Researcher: How does a small protein grip a sheet whose exposed backbone needs hydrogen bonds while its oily face needs cover from water? That is the problem posed by this archaeal Lrp/AsnC family transcriptional regulator.

The target sequence: MPTAFVLVNTEPANEETVLKAVSQIEGVVEAYILYGVYDILIKVETESMEKLKETVIWQIRRIKGVVSTLTLIVAEGKP

The starting minibinder, 94 residues long: HRRYSMKLLLRLLRETYKELVKAGKSIRVSAIADVNPNGPPGDDPEKIENMEGVVESDDADDLLARLKKFLKKLVKFSAKVRGLPYKDEFSDNQ

Folding the sequences together gives this model.
């Protein structure tokens, strides 16, 4: 399955609100609160690269309190 | 317990890499940093500053070393665009 990791910065004191919101997005399989430069790490798995890029990246970026994202897209080989 | 360092990312990437190697494929990582210097990243796609790159390797340790170096570069880019100080959270001398 196409896989991505998304690092997110949030507005101050919005980490838990954003964590809750990202956990409701289809394809988000893991989410963690970080300390340091980024506030949240998200693991995403979807059925296609198109769904990974357009649906998940855009949905995460539009969440209230998200300031910036860094998306790492992992290419999978065929079974 | 509920908070993790950026090293968690490297661990999760290694686990993903092991799964792909079992399928006989090498791993490719491409990265896109989305930073809007004037507001949230979703306000205007044409004003989002981007940095992209691809990391490939057939060896897990080499891949992680390349990813660590690449991630430092992306984090520096994001901090610079946001006007924030950069702190190296990958090279904690471990």
């Amino acid at each position: 399955m196409p896989t991505a990791f998304v690092l997110v910065n949030t507005e101050p004191a919005n980490e838990e609100t954003v964590l809750k919101a990202v956990s409701q997005i289809e394809g988000v399989v893991e989410a963690y609160i970080l300390y340091g430069v980024y506030d949240i790490l998200i693991k995403v798995e979807t059925e296609s690269m198109e769904k990974l890029k357009e649906t998940v990246i855009w949905q995460i970026r539009r969440i209230k309190g998200v300031v910036s994202t860094l998306t790492l897209i992992v290419a999978e080989g065929k079974p | 317990h509920r908070r993790y360092s950026m090293k968690l990312l490297l661990r999760l990437l290694r686990e993903t890499y092991k799964e792909l190697v079992k399928a006989g494929k090498s791993i490719r990582v491409s990265a896109i940093a989305d930073v809007n210097p004037n507001g949230p990243p979703g306000d205007d796609p044409e004003k989002i500053e981007n940095m992209e790159g691809v990391v490939e390797s057939d060896d897990a340790d080499d891949l992680l070393a390349r990813l660590k170096k690449f991630l430092k570069k992306l984090v520096k880019f994001s901090a610079k665009v946001r006007g924030l100080p950069y702190k190296d959270e990958f090279s904690d001398n471990q």

Modeller: Every structure and outcome here is a computed prediction, and none comes from an assay. The binder's first strand pairs with the target's backbone from T69 to A75. Its first helix covers target F5, L7, L41 and L72, and its second lies against target Y38 and L70. Each round is compared with the template, the best design so far.

Researcher: Binder Y17, in the first helix, has no steady contact with the target. Does binding survive Y17F intact?

Modeller: Yes, and it is predicted to improve. F17 rests against target V74, and binder L13 and T16 gain contacts nearby, though S5 and L20 lose theirs. Without its hydroxyl, the ring probably suits this nonpolar patch better. Y17F enters the template.

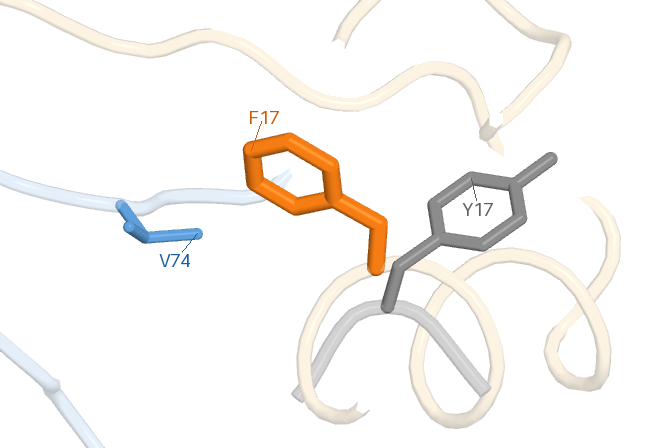
Y17F beside target V74, with the old side chain in gray, the new one in orange and the target in blue. In every panel, a dashed line is a polar contact in that particular model; the text follows the consensus of the predictions, so the two can differ.

Researcher: Binder L8, in the first helix, touches target Y32 and L41, while L74, in the second, meets target L70. Would the L8A/L74V variant bind more weakly than the template, or more strongly?

Modeller: More weakly, the prediction says. A8 only grazes L41, V74 still meets L70, and binder T16 leaves target F5. Shorter side chains may fill the interface less well, but neither mutation can be blamed alone.

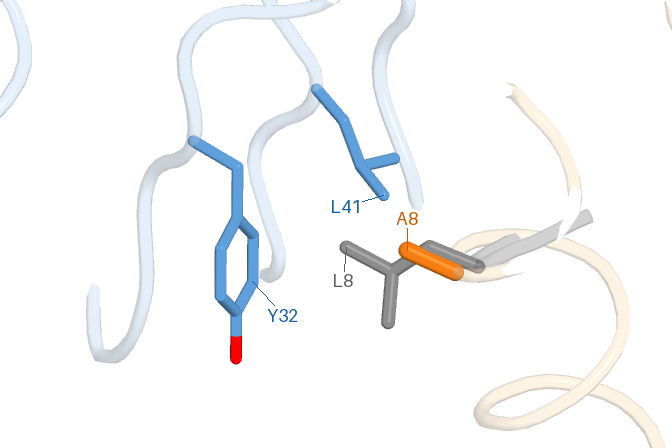
L8A with target Y32 and L41.

Researcher: Binder loop residues N38 and P85 make no lasting contact. Does N38G/P85E compromise recognition of the target?

Modeller: No, predicted recognition is essentially unaffected. Neither replacement engages the target, which may explain the tolerance, although binder S26 loses a hydrogen bond to the backbone of target K78. The template stays.

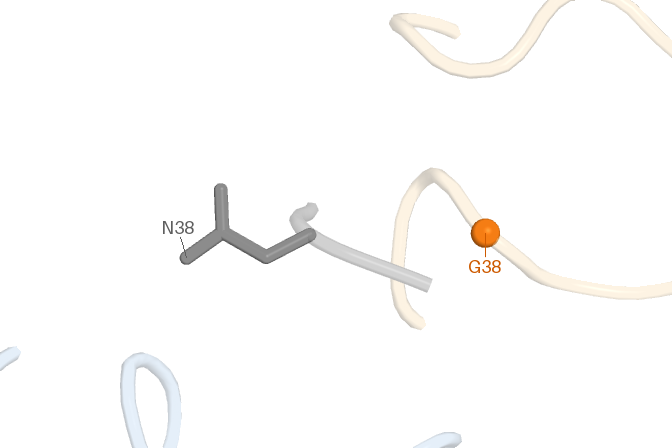
N38G, with the old binder laid onto the new pose and no target residue close enough to draw.

Researcher: Binder L8 lies against target Y32 and L41, and N36, in the first strand, pairs with the backbone of target V67. Is binding increased, decreased or unchanged by L8S/N36M?

Modeller: Unchanged, as modelled, so neither is kept. S8 gives up the leucine's contacts, while M36 retains the backbone bond and adds packing against target R61, V66 and V67. A gain may offset a loss, or both may matter little.

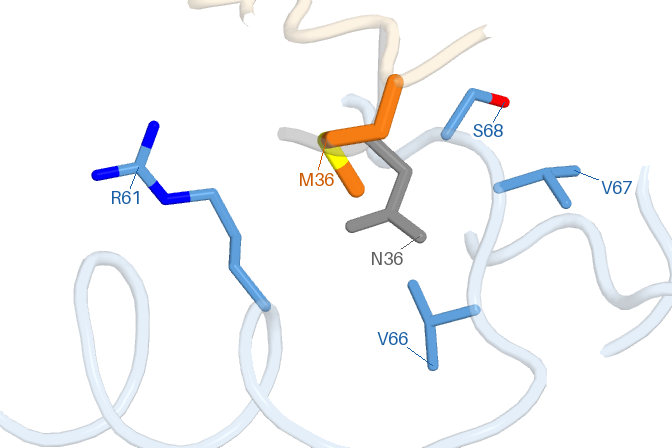
N36M among target R61, V66, V67 and S68.

Researcher: In a binder loop, P40 brushes target E11 and G42 has no steady partner. Does binding survive P40G/G42L intact?

Modeller: Yes, and computed binding improves. L42 settles against target R61, V67, S68 and T69, and its backbone hydrogen-bonds to R61. G40 skims target V66 and V67. The leucine plausibly supplies new packing while glycine lets the loop adjust, though their shares are unresolved. Both join the template.

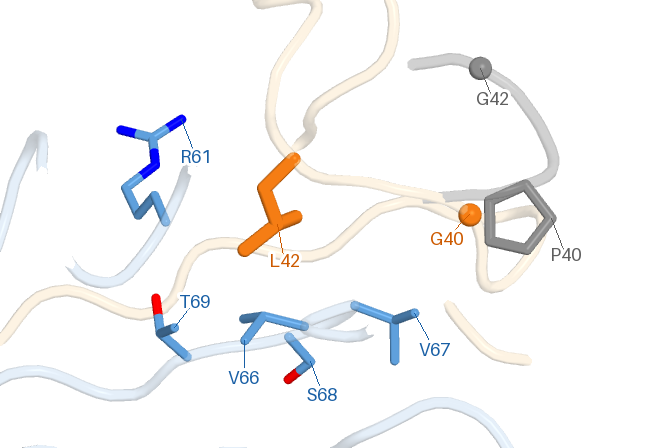
P40G/G42L with target R61 and V66 through T69, the old binder laid onto the new pose.

Researcher: Binder R28, in the first strand, pairs with the backbone of target A75, and L67, in the second helix, touches target L72. Would R28F/L67Y bind more weakly or more strongly?

Modeller: Far more weakly, by prediction. Both contacts persist, F28 adds one with target G77, and binder V29 shifts from target L72 to V74. The bulky rings may disturb the fit, but the contacts do not explain so large a drop.

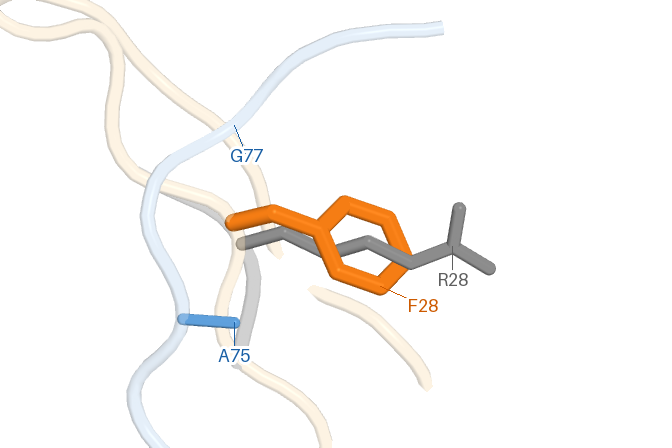
R28F beside target A75 and G77.

Researcher: Binder S30, in the first strand, shares a backbone hydrogen bond with target I73. Does S30V compromise recognition?

Modeller: No, modelled recognition holds about level. Valine makes the same bond, which requires no particular side chain. The template retains serine.

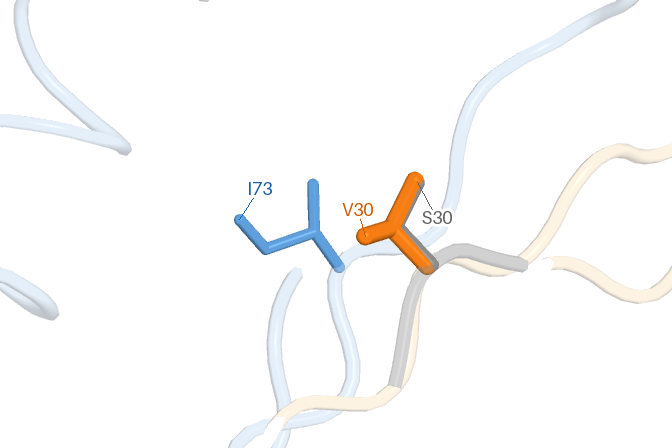
S30V beside target I73.

Researcher: Binder V35, in the first strand, lightly touches target V67 and S68, and binder L74 sits on target L70. How would you classify the effect of V35A/L74I on binding?

Modeller: As a predicted decrease. A35 and I74 keep those contacts, but binder L71 loses target L70. Isoleucine branches closer to the backbone than leucine and may unsettle the helix packing, though trimming V35 could also contribute.

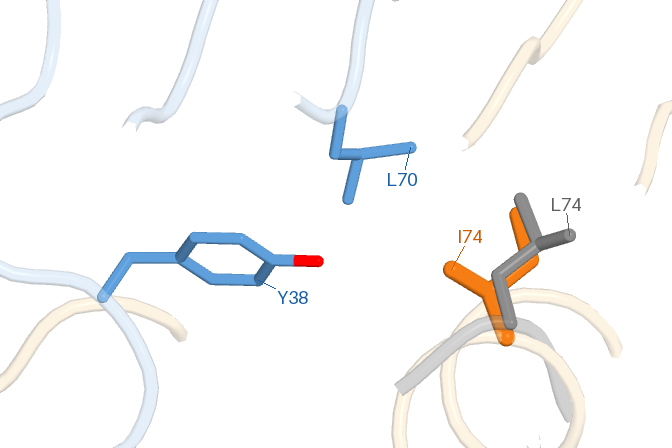
L74I with target Y38 and L70.

Researcher: Binder loop residue S26 bonds backbone to backbone with target G77. Does binding survive S26P intact?

Modeller: Yes, it is expected to stay about the same. P26 preserves the bond and leans on G77. Proline lacks an amide hydrogen, so this position presumably bonds through its carbonyl. The mutation is not carried forward.

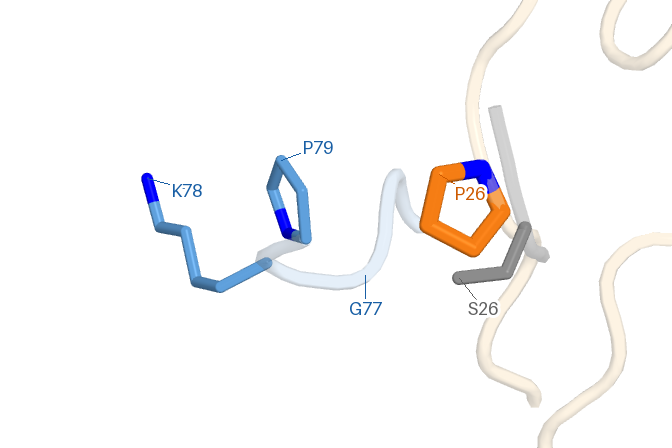
S26P near target G77, K78 and P79.

Researcher: Binder M6, in the first helix, contacts target L7 and Y38, and R82, in the second, hydrogen-bonds to target N9. Would M6F/R82N be weaker than the template, or stronger?

Modeller: Weaker, most likely, going by the prediction. F6 keeps L7 but loses Y38, and N82 bonds to target S68 instead of N9. Long, flexible side chains may reach partners that these replacements cannot, and new hydrogen bonds elsewhere apparently fail to compensate.

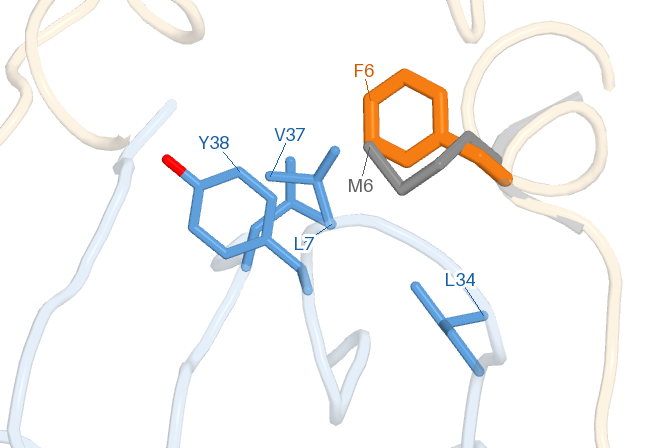
M6F among target L7, L34, V37 and Y38.

Researcher: Binder L8 meets target Y32 and L41, and binder loop residue I48 just reaches target R61. Does L8F/I48Q compromise recognition?

Modeller: Yes, predicted recognition suffers. F8 keeps both partners and Q48 gains a hydrogen bond to R61, while binder V29 loses target L72. The larger ring might shift the packing, and an exposed hydrogen bond may earn little in competition with water.

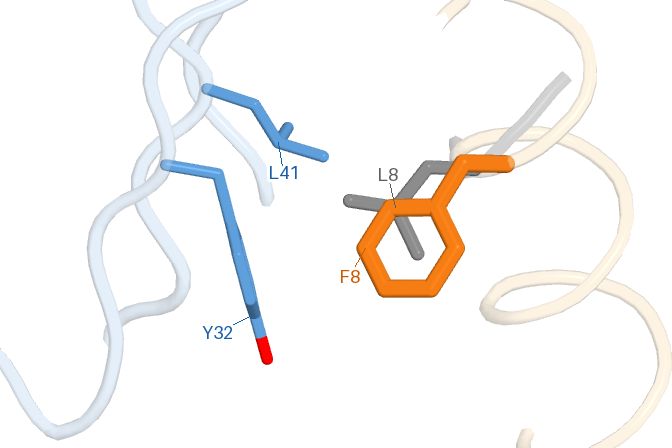
L8F with target Y32 and L41.

Researcher: Binder N50, in the second strand, has no stable contact, and V75, in the second helix, grazes target V37, Y38 and L70. Does N50R/V75S leave binding increased, decreased or unchanged?

Modeller: Increased, as computed. S75 grazes the same residues, and R50 sits near target R61, where like charges would ordinarily repel. The contacts do not account for the gain. Both mutations enter the template.

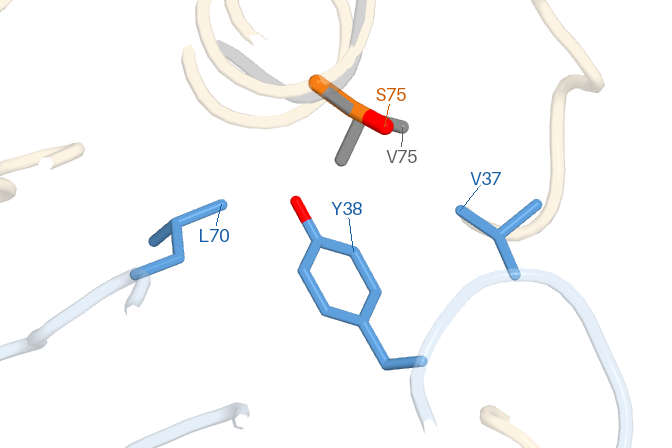
V75S with target V37, Y38 and L70.

Researcher: In the binder's loops, Y4 rests on target Y32 and pairs with the backbone of I33 and Y35, while G40 skims target V66 and V67. Does binding survive Y4L/G40M intact?

Modeller: No, it is predicted to weaken. L4 retains the tyrosine's contacts, M40 only brushes V67, and the backbone of binder L42 trades its bond with target R61 for one with V66. Either the lost aromatic surface or the altered loop could be responsible.

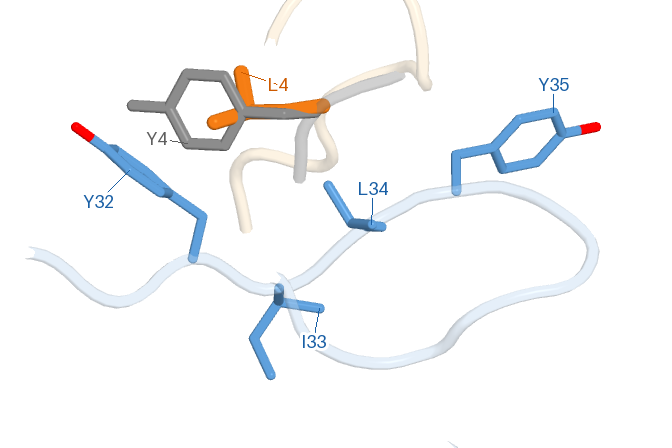
Y4L alongside target Y32, I33, L34 and Y35.

Researcher: Binder V35 now rests against target S68, and binder L74 against target L70. Would V35E/L74F bind more weakly or more strongly?

Modeller: More weakly, in the model. E35 adds a hydrogen bond to S68 and F74 still meets L70, but binder M6 loses target Y38 and binder L71 loses L70. Partly burying a charge may be costly, and the ring may crowd its neighbours.

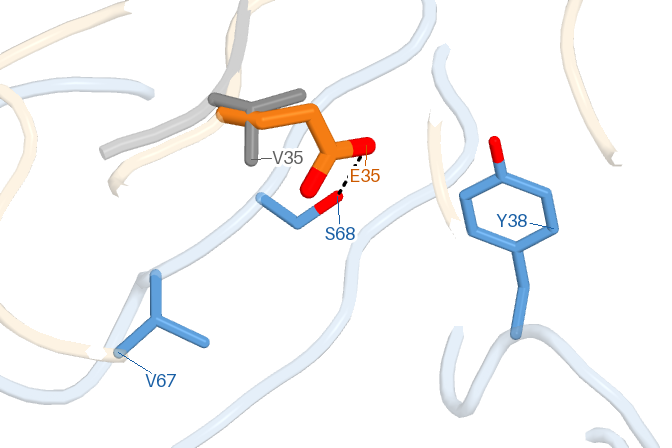
V35E with target Y38, V67 and S68.

Researcher: Binder loop residue K25 forms a salt bridge with target E76, and binder V35 touches target S68. Does K25S/V35Q compromise recognition?

Modeller: Yes, and the predicted loss is large. S25 touches E76 but cannot pair with its charge, while Q35 stays against S68. The missing salt bridge is a plausible cause, possibly compounded by replacing a compact, strand-favoring valine with a longer polar residue.

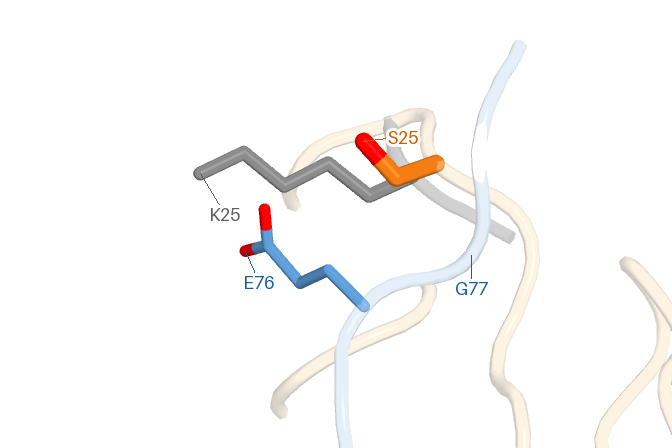
K25S beside target E76 and G77.

Researcher: Binder I32, in the first strand, pairs with the backbone of target T71. How would you classify I32V?

Modeller: Predicted binding is unchanged. V32 keeps the pairing, and both residues are beta-branched and suit a strand, so the missing methyl group seems to matter little. The template keeps isoleucine.

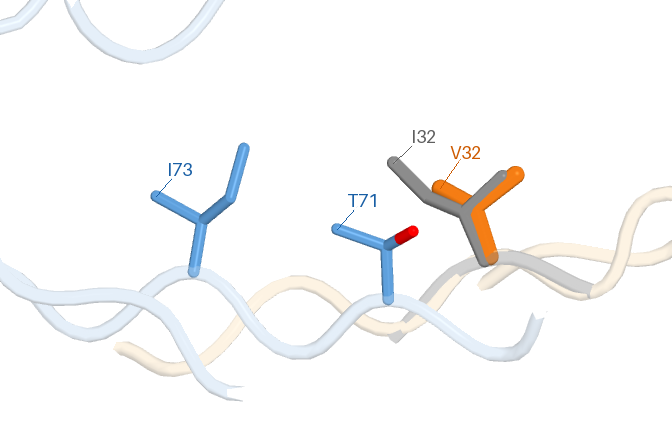
I32V with target T71 and I73.

Researcher: Binder D34, in the first strand, pairs with the backbone of target T69, and S78, in the second helix, brushes target Y38. Does binding survive D34G/S78M intact?

Modeller: No, modelled binding weakens. G34 keeps the pairing and M78 lies against target Y38 and L70, but binder L42 loses T69. Glycine may loosen the strand, though a cost from the larger methionine cannot be excluded.

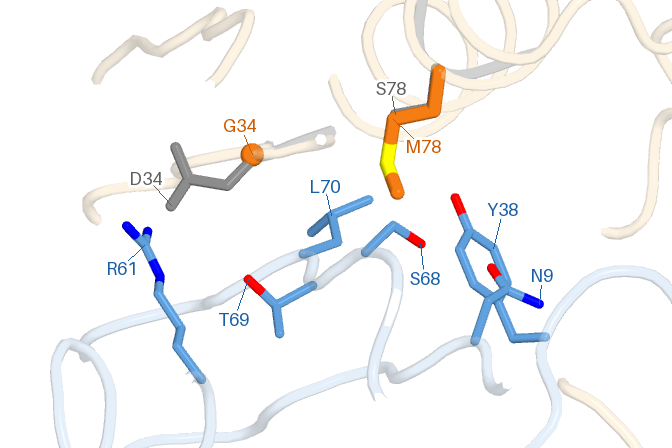
D34G/S78M with target N9, Y38, R61, S68, T69 and L70.

Researcher: Binder S30 still pairs with target I73, in a template that now includes N50R/V75S. Would S30V make this version weaker or stronger?

Modeller: Probably neither; the predictions are roughly equal. The backbone bond again persists, suggesting that it matters more than the choice between these side chains. Serine stays.

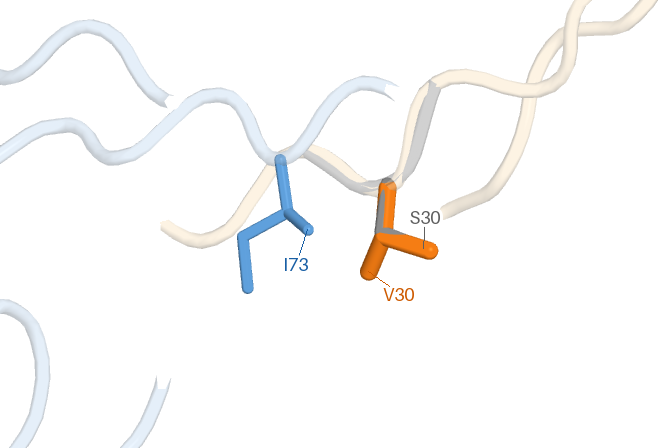
S30V next to target I73.

Researcher: Binder I27, in the first strand, lightly touches target V74, A75 and G77. Binder loop residue E89 lies against target G36 and V37, hydrogen-bonding to the latter's backbone. Does I27M/E89Q compromise recognition?

Modeller: Yes, computed recognition is poorer. Q89 preserves the glutamate's contacts, and M27 loses only the faint touch on V74. Lost branching or lost charge might matter, but the contacts offer little explanation.

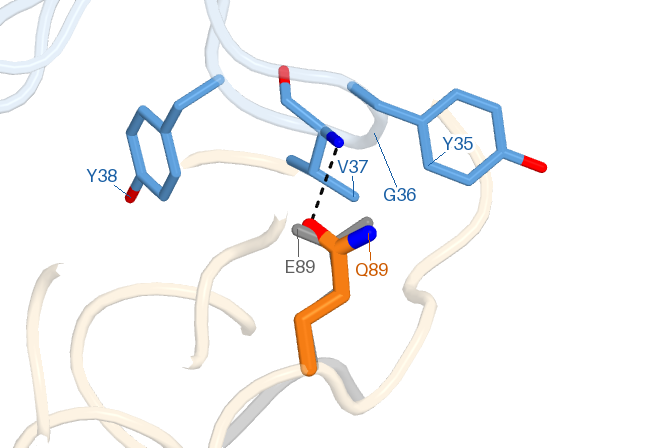
E89Q with target Y35, G36, V37 and Y38.

Researcher: Which design ranks highest overall?

Modeller: The one carrying Y17F/P40G/G42L/N50R/V75S. Its predicted binding is far better than that of the starting design, and its interface is modelled with confidence.

Its sequence: HRRYSMKLLLRLLRETFKELVKAGKSIRVSAIADVNPNGGPLDDPEKIERMEGVVESDDADDLLARLKKFLKKLSKFSAKVRGLPYKDEFSDNQ

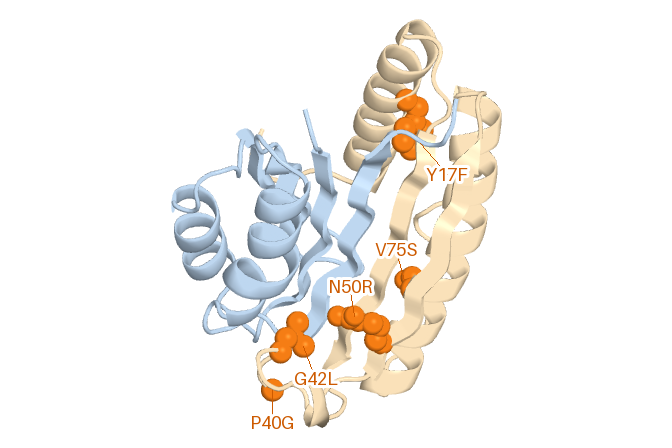
The final complex, with the target pale blue, the binder pale orange and side chains that differ from the start as orange spheres.

Researcher: What does this target want from a binder?

Modeller: The predictions favor a paired strand flanked by nonpolar packing. Binder positions 26, 28, 30, 32 and 34 bond to the backbone of target G77, A75, I73, T71 and T69, with proline tolerated at 26 and valine at 30 or 32. Binder M6, L9, L12, L13, L67, L71 and L74 cover the oily face around target F5, L7, L70 and L72. Phenylalanine at 17 extends that cover to target V74 and is the one gain traceable to a single mutation. Leucine at 42, together with glycine at 40, adds packing around target R61 and V67.

At the rim, the favored design pairs binder Y4 with the target backbone and matches binder K25 with target E76, R82 with target N9, and E89 with the backbone of target V37. Binder R50 and S75 are favored together, for unclear reasons.

The cautions all come from paired mutations, so individual blame is uncertain. The predictions most strongly disfavor aromatic rings at 28 and 67 together, and losing K25 along with V35. Every variant that replaces V35 or L74 ranks lower, as does the one with glycine at 34. An extra hydrogen bond or a larger side chain guarantees nothing here, and the predictions favor keeping a compact valine at 35, leucines at 67 and 74, and a positive charge facing target E76.